# Shaping a minibinder for a Xanthomonadaceae protein-tyrosine-phosphatase

The target, a protein-tyrosine-phosphatase from Xanthomonadaceae: MTHRLLIVCKGNICRSPMAEAIVRARLLRPGMQVASAGLAAMRGFPIDPKAQAALAAHGYDGSDHIARQATKVLMQQSDLVLAMEQRQVAAVLALCPTLRGRVCMLSHWQDGSDIEDPYGRDQRAFDIAFERIESCIRDWRTKL

The starting minibinder, our first running best: NKLKRIIKEGKEFLKLAEKDPEFLDKLDNYSEDFQEFFLNGPGSSKEELKELLKKDPKYFKKLMEGFKYQIDELDEANQ

Backbone model:
Amino acid sequence: MTHRLLIVCKGNICRSPMAEAIVRARLLRPGMQVASAGLAAMRGFPIDPKAQAALAAHGYDGSDHIARQATKVLMQQSDLVLAMEQRQVAAVLALCPTLRGRVCMLSHWQDGSDIEDPYGRDQRAFDIAFERIESCIRDWRTKL
Amino acid sequence: NKLKRIIKEGKEFLKLAEKDPEFLDKLDNYSEDFQEFFLNGPGSSKEELKELLKKDPKYFKKLMEGFKYQIDELDEANQ
């Protein structure tokens, strides 16, 4: 049973804040914590406005998010780390080898494919990423 | 040189933003390196940022706080 979930992406302003908001709204239970961070974070920035728009259109909210770096300490404190891309899984393991067996793709229960970074693209790219992330998270409901 | 110019222009632009409501229109007066640095932070065009400021000034303030954080980090690292 997962108590501390960490969701990572690159910048922590697009994909992982959307995933965090969805998990917080749908999957949290007493004693469980969810957070997000970036492997190359845009530290101090709020969620991307197009990511927030995608969330808001579906009843979620990420407006309190502040991007932060996925530090070794933060990752080591987590029971499970979920990443958007396979190269991010590899990067987490390179930084924290002790996380072996506790890091996987958000898309693990589907096809395991990367969730593309919508950063710098139009609202449609953010909506596609949002839908993919929400779909993946529905499949995590019975696994956490 | 390039980093020092971005830091200097960033501090000037932040001060302009506090007192000139049309400061985004004046972005073109800054170096191309600074313009690229500023716009790549939020990943938006100048026009998208102007529209965001109009529609959601509270959120826009958060973006500028993130930009300030980035300038301050660069300045500290460049000591």

The target site centres on a loop from Met42 to Asp48, followed by helical Pro49, Lys50 and Gln52. Other loops supply Ile13, Ser63, Asp64 and Tyr119. All structures and binding effects here are computed rather than measured, and may be mistaken.

## 1. P42M+Y59F

Binder Pro42 lies in a loop and Tyr59 in helix 5. Their contacts are unknown because the starting design cannot be placed reliably on the target. Is this variant's predicted binding stronger or weaker?

Weaker. Its placement is also uncertain, so contacts offer no explanation.

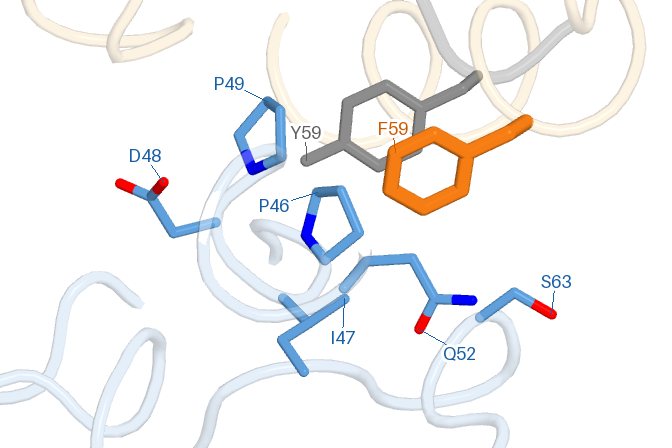
Y59F near target Pro46, Ile47 and Pro49, with the old side chain gray, the new one orange and target residues blue. Here and below, any dashes link polar atoms that lie close in one sampled model; the text follows the consensus of the predictions, so the two can differ.

## 2. Q70F

Polar Gln70, in binder helix 5, becomes aromatic. How would you describe the predicted impact on binding?

Negative, most likely. No dependable model of the complex shows why.

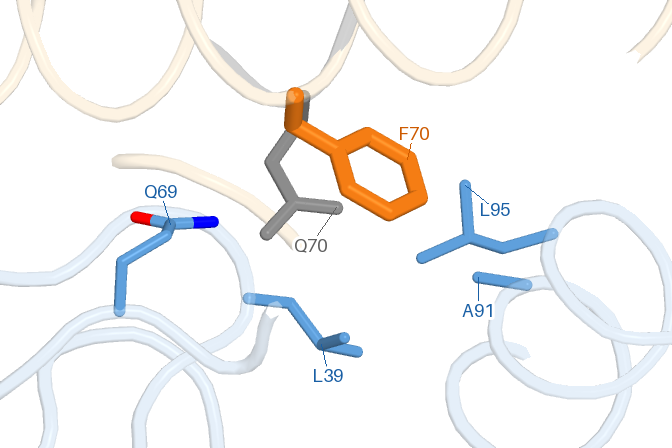
Q70F near target Leu39, Gln69, Ala91 and Leu95, with the old binder overlaid on the new pose.

## 3. K62E+Q70L

In binder helix 5, Lys62 reverses charge and Gln70 turns hydrophobic. Would swapping the running best for this variant improve our hit?

No, it is a predicted setback. The binding geometry stays unresolved.

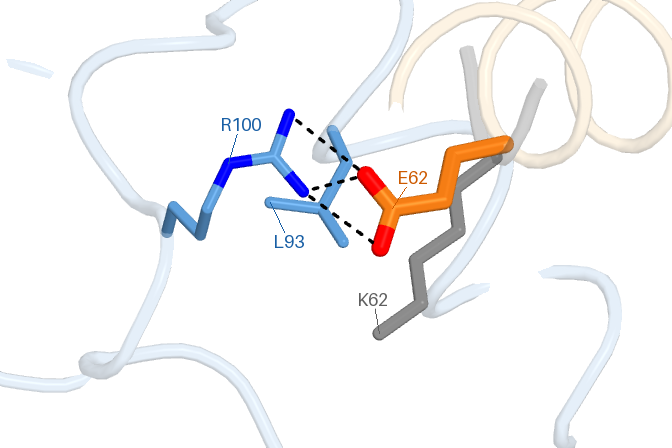
K62E near target Leu93 and Arg100, with the old binder overlaid on the new pose.

## 4. E12K+L63M

Binder Glu12, in helix 1, reverses charge, and Leu63, in helix 5, loses its branching. True or false: this variant is predicted to bind less tightly than the running best.

True. Neither design has trustworthy contacts to compare.

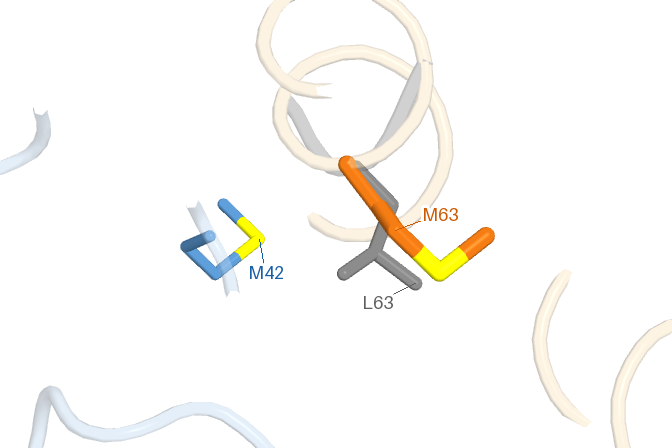
L63M near target Met42, with the old binder overlaid on the new pose.

## 5. P42M+Y59F+F67M

The first variant's mutations return, with methionine also replacing Phe67 in binder helix 5. Would modelled binding be weaker than the running best's, or stronger?

Probably neither; roughly equal. F67M appears to offset the other two mutations, though the binder still lacks a clear placement. The starting design stays.

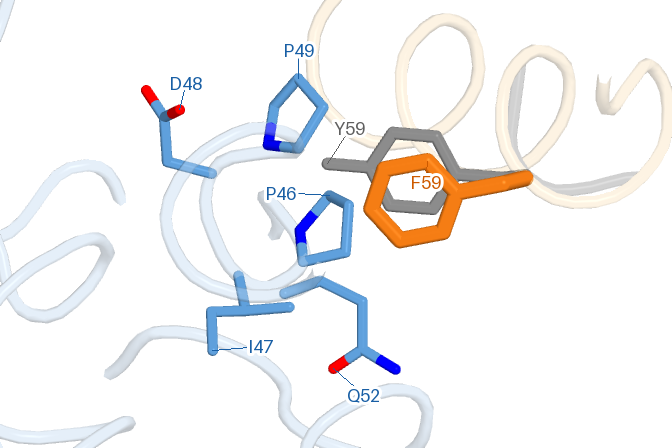
Y59F beside target Pro46, Ile47, Asp48, Pro49 and Gln52.

## 6. G41R+P42M+G43P

Gly41 ends binder helix 3, and Pro42 and Gly43 follow in the loop. Which word fits this variant's predicted binding: stronger or weaker?

Stronger, by far, and it becomes the running best. The binder now has a defined position: its Arg41 rests against target Met42 and Phe45, its Met42 against Phe45, and its Pro43 against Pro49. Replacing glycines may stiffen the turn while adding side chains that cover nonpolar surface, but no single mutation can be credited.

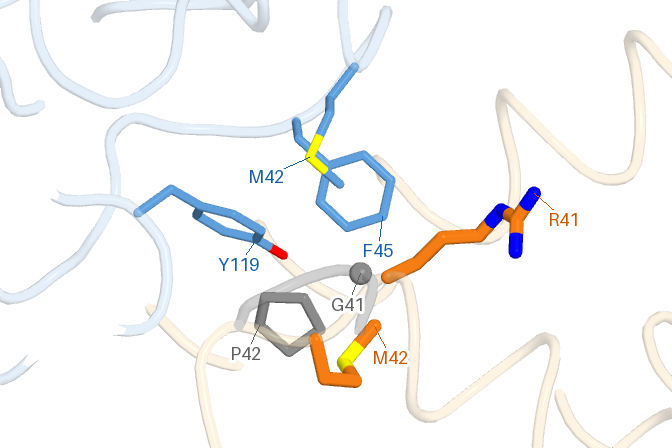
G41R and P42M beside target Met42, Phe45 and Tyr119.

## 7. R41D+Y59N

Binder Arg41 touches target Met42 and Phe45. Binder Tyr59 lies against target Pro46 and Pro49 and hydrogen-bonds to the Ile47 backbone. What impact on binding would you expect?

Strongly negative, the prediction says, and the defined pose is lost. Short polar side chains probably suit these nonpolar surfaces poorly.

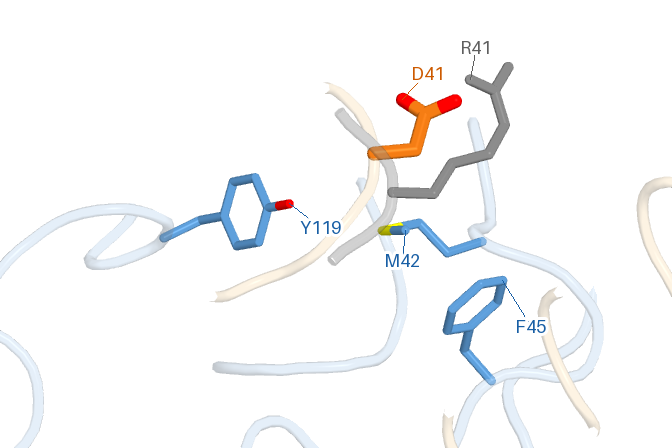
R41D near target Met42, Phe45 and Tyr119, with the variant overlaid on the earlier pose.

## 8. F67M

Binder Phe67 only grazes target Phe45. Would adopting this variant improve our hit?

Yes, it is a predicted improvement and the new running best. Binder Met67 settles against target Phe45, perhaps because a flexible chain can reach where a rigid ring cannot.

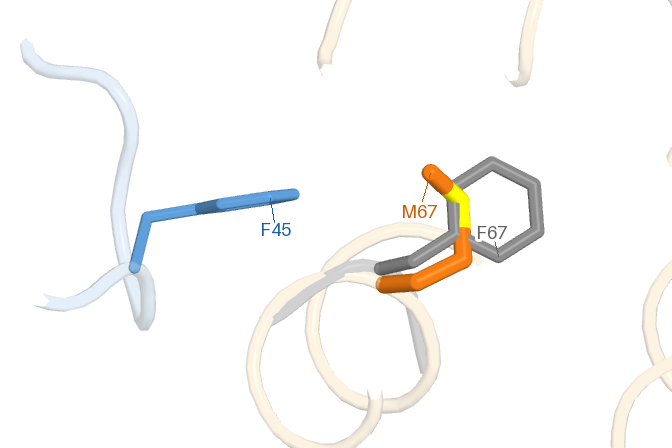
F67M beside target Phe45.

## 9. K62R+L63M

Binder Lys62 touches target Pro46 and hydrogen-bonds to the Ser63 backbone, while binder Leu63 covers target Phe45 and Pro46. True or false: the variant's modelled binding is looser than the running best's.

True, much looser. Arg62 adds contact with target Asp64 and a hydrogen bond to the His65 backbone. However, binder Arg41, Met63 and Met67 lose their packing against target Phe45, and Arg41 also leaves target Met42. The polar gains apparently cannot repay those losses.

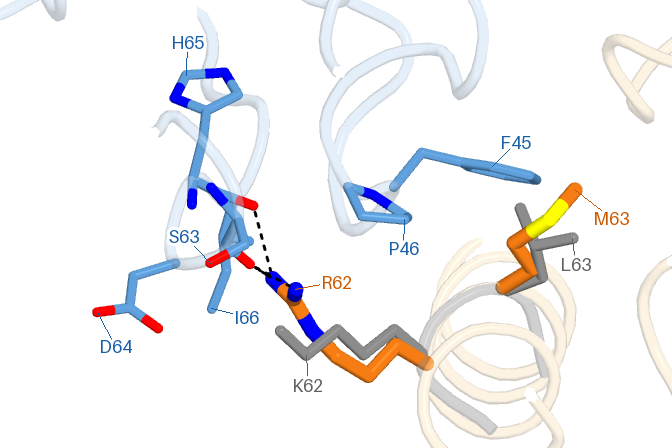
K62R and L63M among target Phe45, Pro46, Ser63, Asp64 and His65.

## 10. L53K+Y59F+K62R

Leu53, in binder helix 4, has no lasting target contact. Binder Tyr59 and Lys62 both touch target Pro46 and bond to the target's backbone. Would this variant bind more weakly or more strongly?

Far more weakly, by prediction. Phe59 touches target Ile47 without the hydrogen bond, and Arg62 again reaches target His65. Binder Arg41, Met42 and Leu63 all slip from target Phe45, which may contribute.

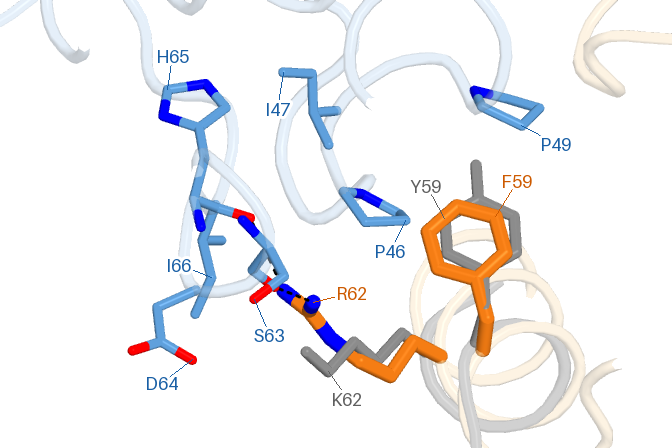
K62R and Y59F among target Pro46, Ile47, Pro49, Ser63 and His65.

## 11. Y59F+K62R+D72E

The same backbone-bonding binder residues change, now with Asp72, which sits in helix 5 without a steady target partner. Is predicted binding stronger or weaker?

Much weaker. Glu72 finds no partner either, and the bond to target Ile47 again gives way to one with His65. Packing on target Phe45 survives, so its loss cannot explain every setback involving Arg62.

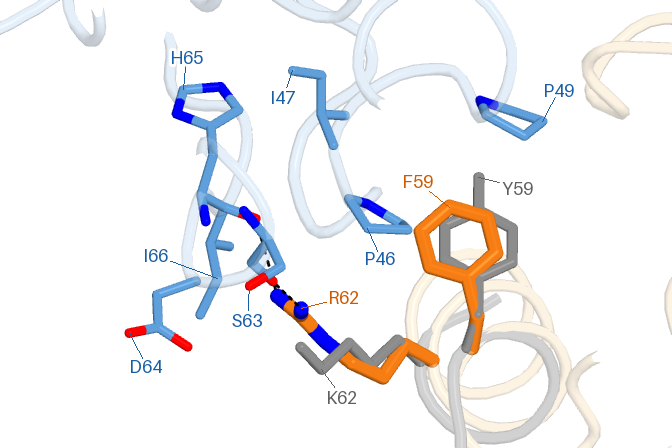
Y59F and K62R among target Pro46, Ile47, Pro49, Ser63 and His65.

## 12. Y59F

Binder Tyr59, which spans target Pro46 and Pro49 and bonds to Ile47, loses only its hydroxyl. How would you describe the computed impact?

Negative, most likely. The ring still meets both prolines, but the hydrogen bond disappears and binder Leu63 leaves target Phe45. An aromatic ring here may need the hydroxyl to position it.

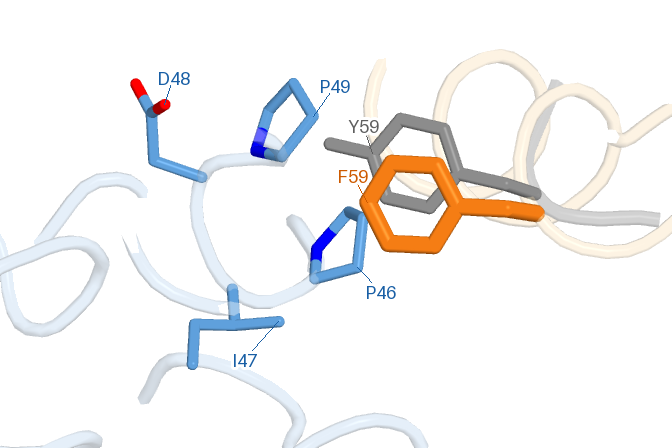
Y59F beside target Pro46, Ile47, Asp48 and Pro49.

## 13. L63M

Binder Leu63 bridges target Phe45 and Pro46. Would switching to methionine improve our hit?

No, a large setback is predicted. Met63 keeps target Pro46 but gives up Phe45 with nothing in return, a plausible cause. This mutation could also account for much of variant 9's decline.

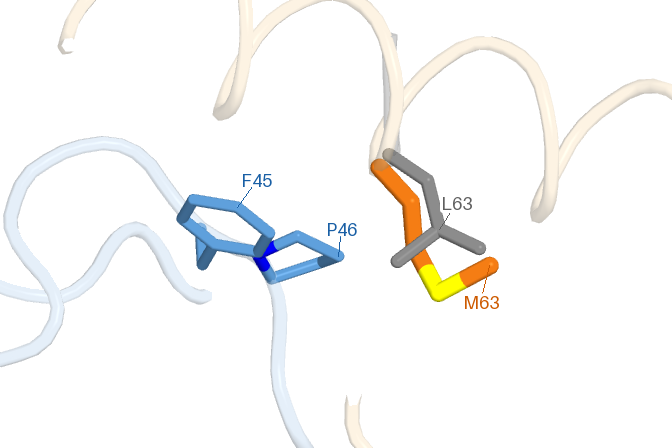
L63M beside target Phe45 and Pro46.

## 14. M42Q

The binder's loop residue Met42 leans on target Phe45. True or false: this variant is expected to bind less tightly than the running best.

True. Gln42 leaves that ring and merely brushes target Tyr119. Although similar in length, a polar amide is probably a poorer partner for phenylalanine than a thioether is.

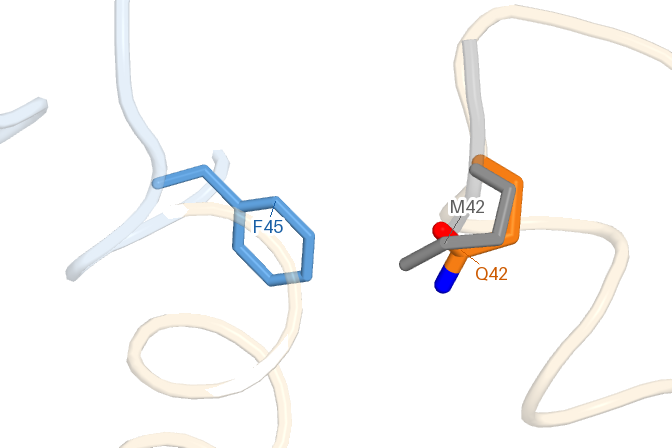
M42Q beside target Phe45.

## 15. Y59I+Y69I

In binder helix 5, Tyr59 engages target Pro46, Ile47 and Pro49, and Tyr69 lies against target Arg43 and Gly44. Would modelled binding be weaker or stronger?

Far weaker, most likely, and no reliable pose remains. Isoleucine branches close to the backbone and may lack the shape or reach needed, though either mutation could be responsible.

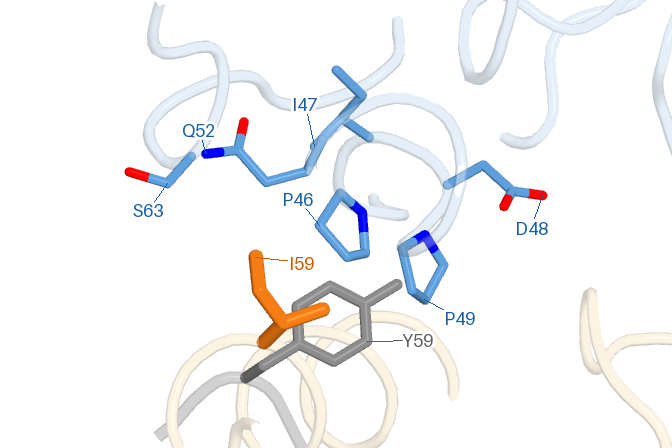
Y59I near target Pro46, Ile47, Pro49 and Gln52.

## 16. Y59L+L63M

Binder Tyr59 covers target Pro46 and Pro49 and bonds to Ile47; a helical turn away, binder Leu63 touches target Phe45 and Pro46. Pick the word for predicted binding: stronger or weaker?

Stronger, making this the running best. Leu59 and Met63 each contact both target prolines, and Leu59 adds target Gln52. Binder Pro43 moves from target Pro49 onto Ile13, Met42 and Phe45, while binder Arg41 largely withdraws.

Since L63M alone is harmful, Y59L rescues it. The smaller leucine may let the interface repack enough to outweigh the lost hydrogen bond. Its effect without Met63 is untested.

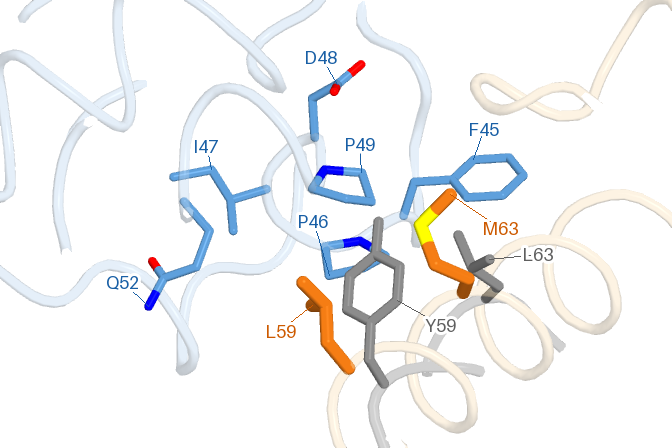
Y59L and L63M among target Phe45, Pro46, Pro49 and Gln52.

## 17. R41A+E48P+Q70G

Binder Arg41 now only skims target Met42 and Phe45. Glu48, in binder helix 4, forms a salt bridge with target Lys50, and binder Gln70 touches target Phe45 and bonds to the Arg43 backbone. Would this variant improve our hit?

No, it is a large predicted setback, with no dependable placement. The mutations remove polar anchors, and proline and glycine may destabilize their helices. These effects cannot be separated.

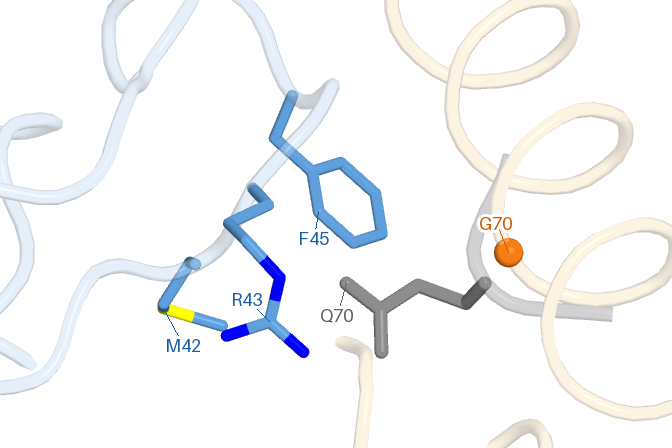
Q70G near target Met42, Arg43 and Phe45, with the variant overlaid on the earlier pose.

## What this target wants from a binder

The overall best is variant 16, which carries G41R+P42M+G43P+Y59L+L63M+F67M. It has a confidently modelled interface and is predicted to bind far better than the start.

Its sequence: NKLKRIIKEGKEFLKLAEKDPEFLDKLDNYSEDFQEFFLNRMPSSKEELKELLKKDPKLFKKMMEGMKYQIDELDEANQ

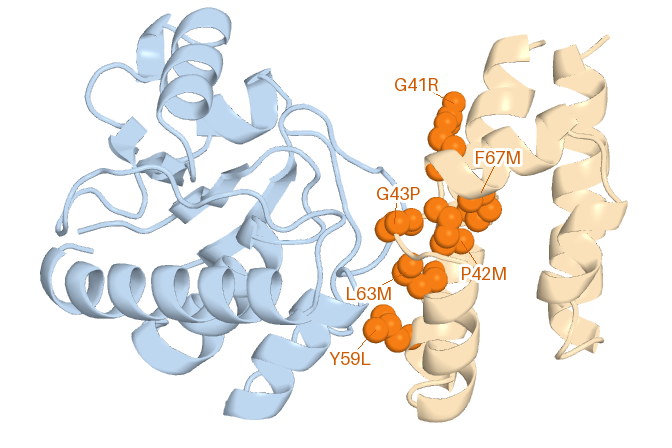
The final complex, with the target pale blue, the binder pale orange and side chains that differ from the start as orange spheres.

The predictions favor nonpolar cover over target Phe45, Pro46 and Pro49. Binder Met42, Pro43 and Met67 gather around the phenylalanine, Leu59 and Met63 cover the prolines, and Leu52 adds contact with Pro49. Binder positions 59 and 63 are best chosen together: tyrosine with leucine or, better, leucine with methionine.

Around this core, the favored design keeps complementary charges, pairing binder Glu48, Lys62 and Glu73 with target Lys50, Asp64 and Arg43, respectively. Binder Tyr69 lies over target Arg43 and Gly44, and binder Gln70 bonds to the Arg43 backbone.

The predictions disfavor glutamine at binder position 42, phenylalanine at 59, and Met63 alongside Tyr59. Arg62, short side chains at 41, asparagine or isoleucine at 59, and helix-breaking residues at 48 and 70 also look risky, although they appear only in combination with other mutations.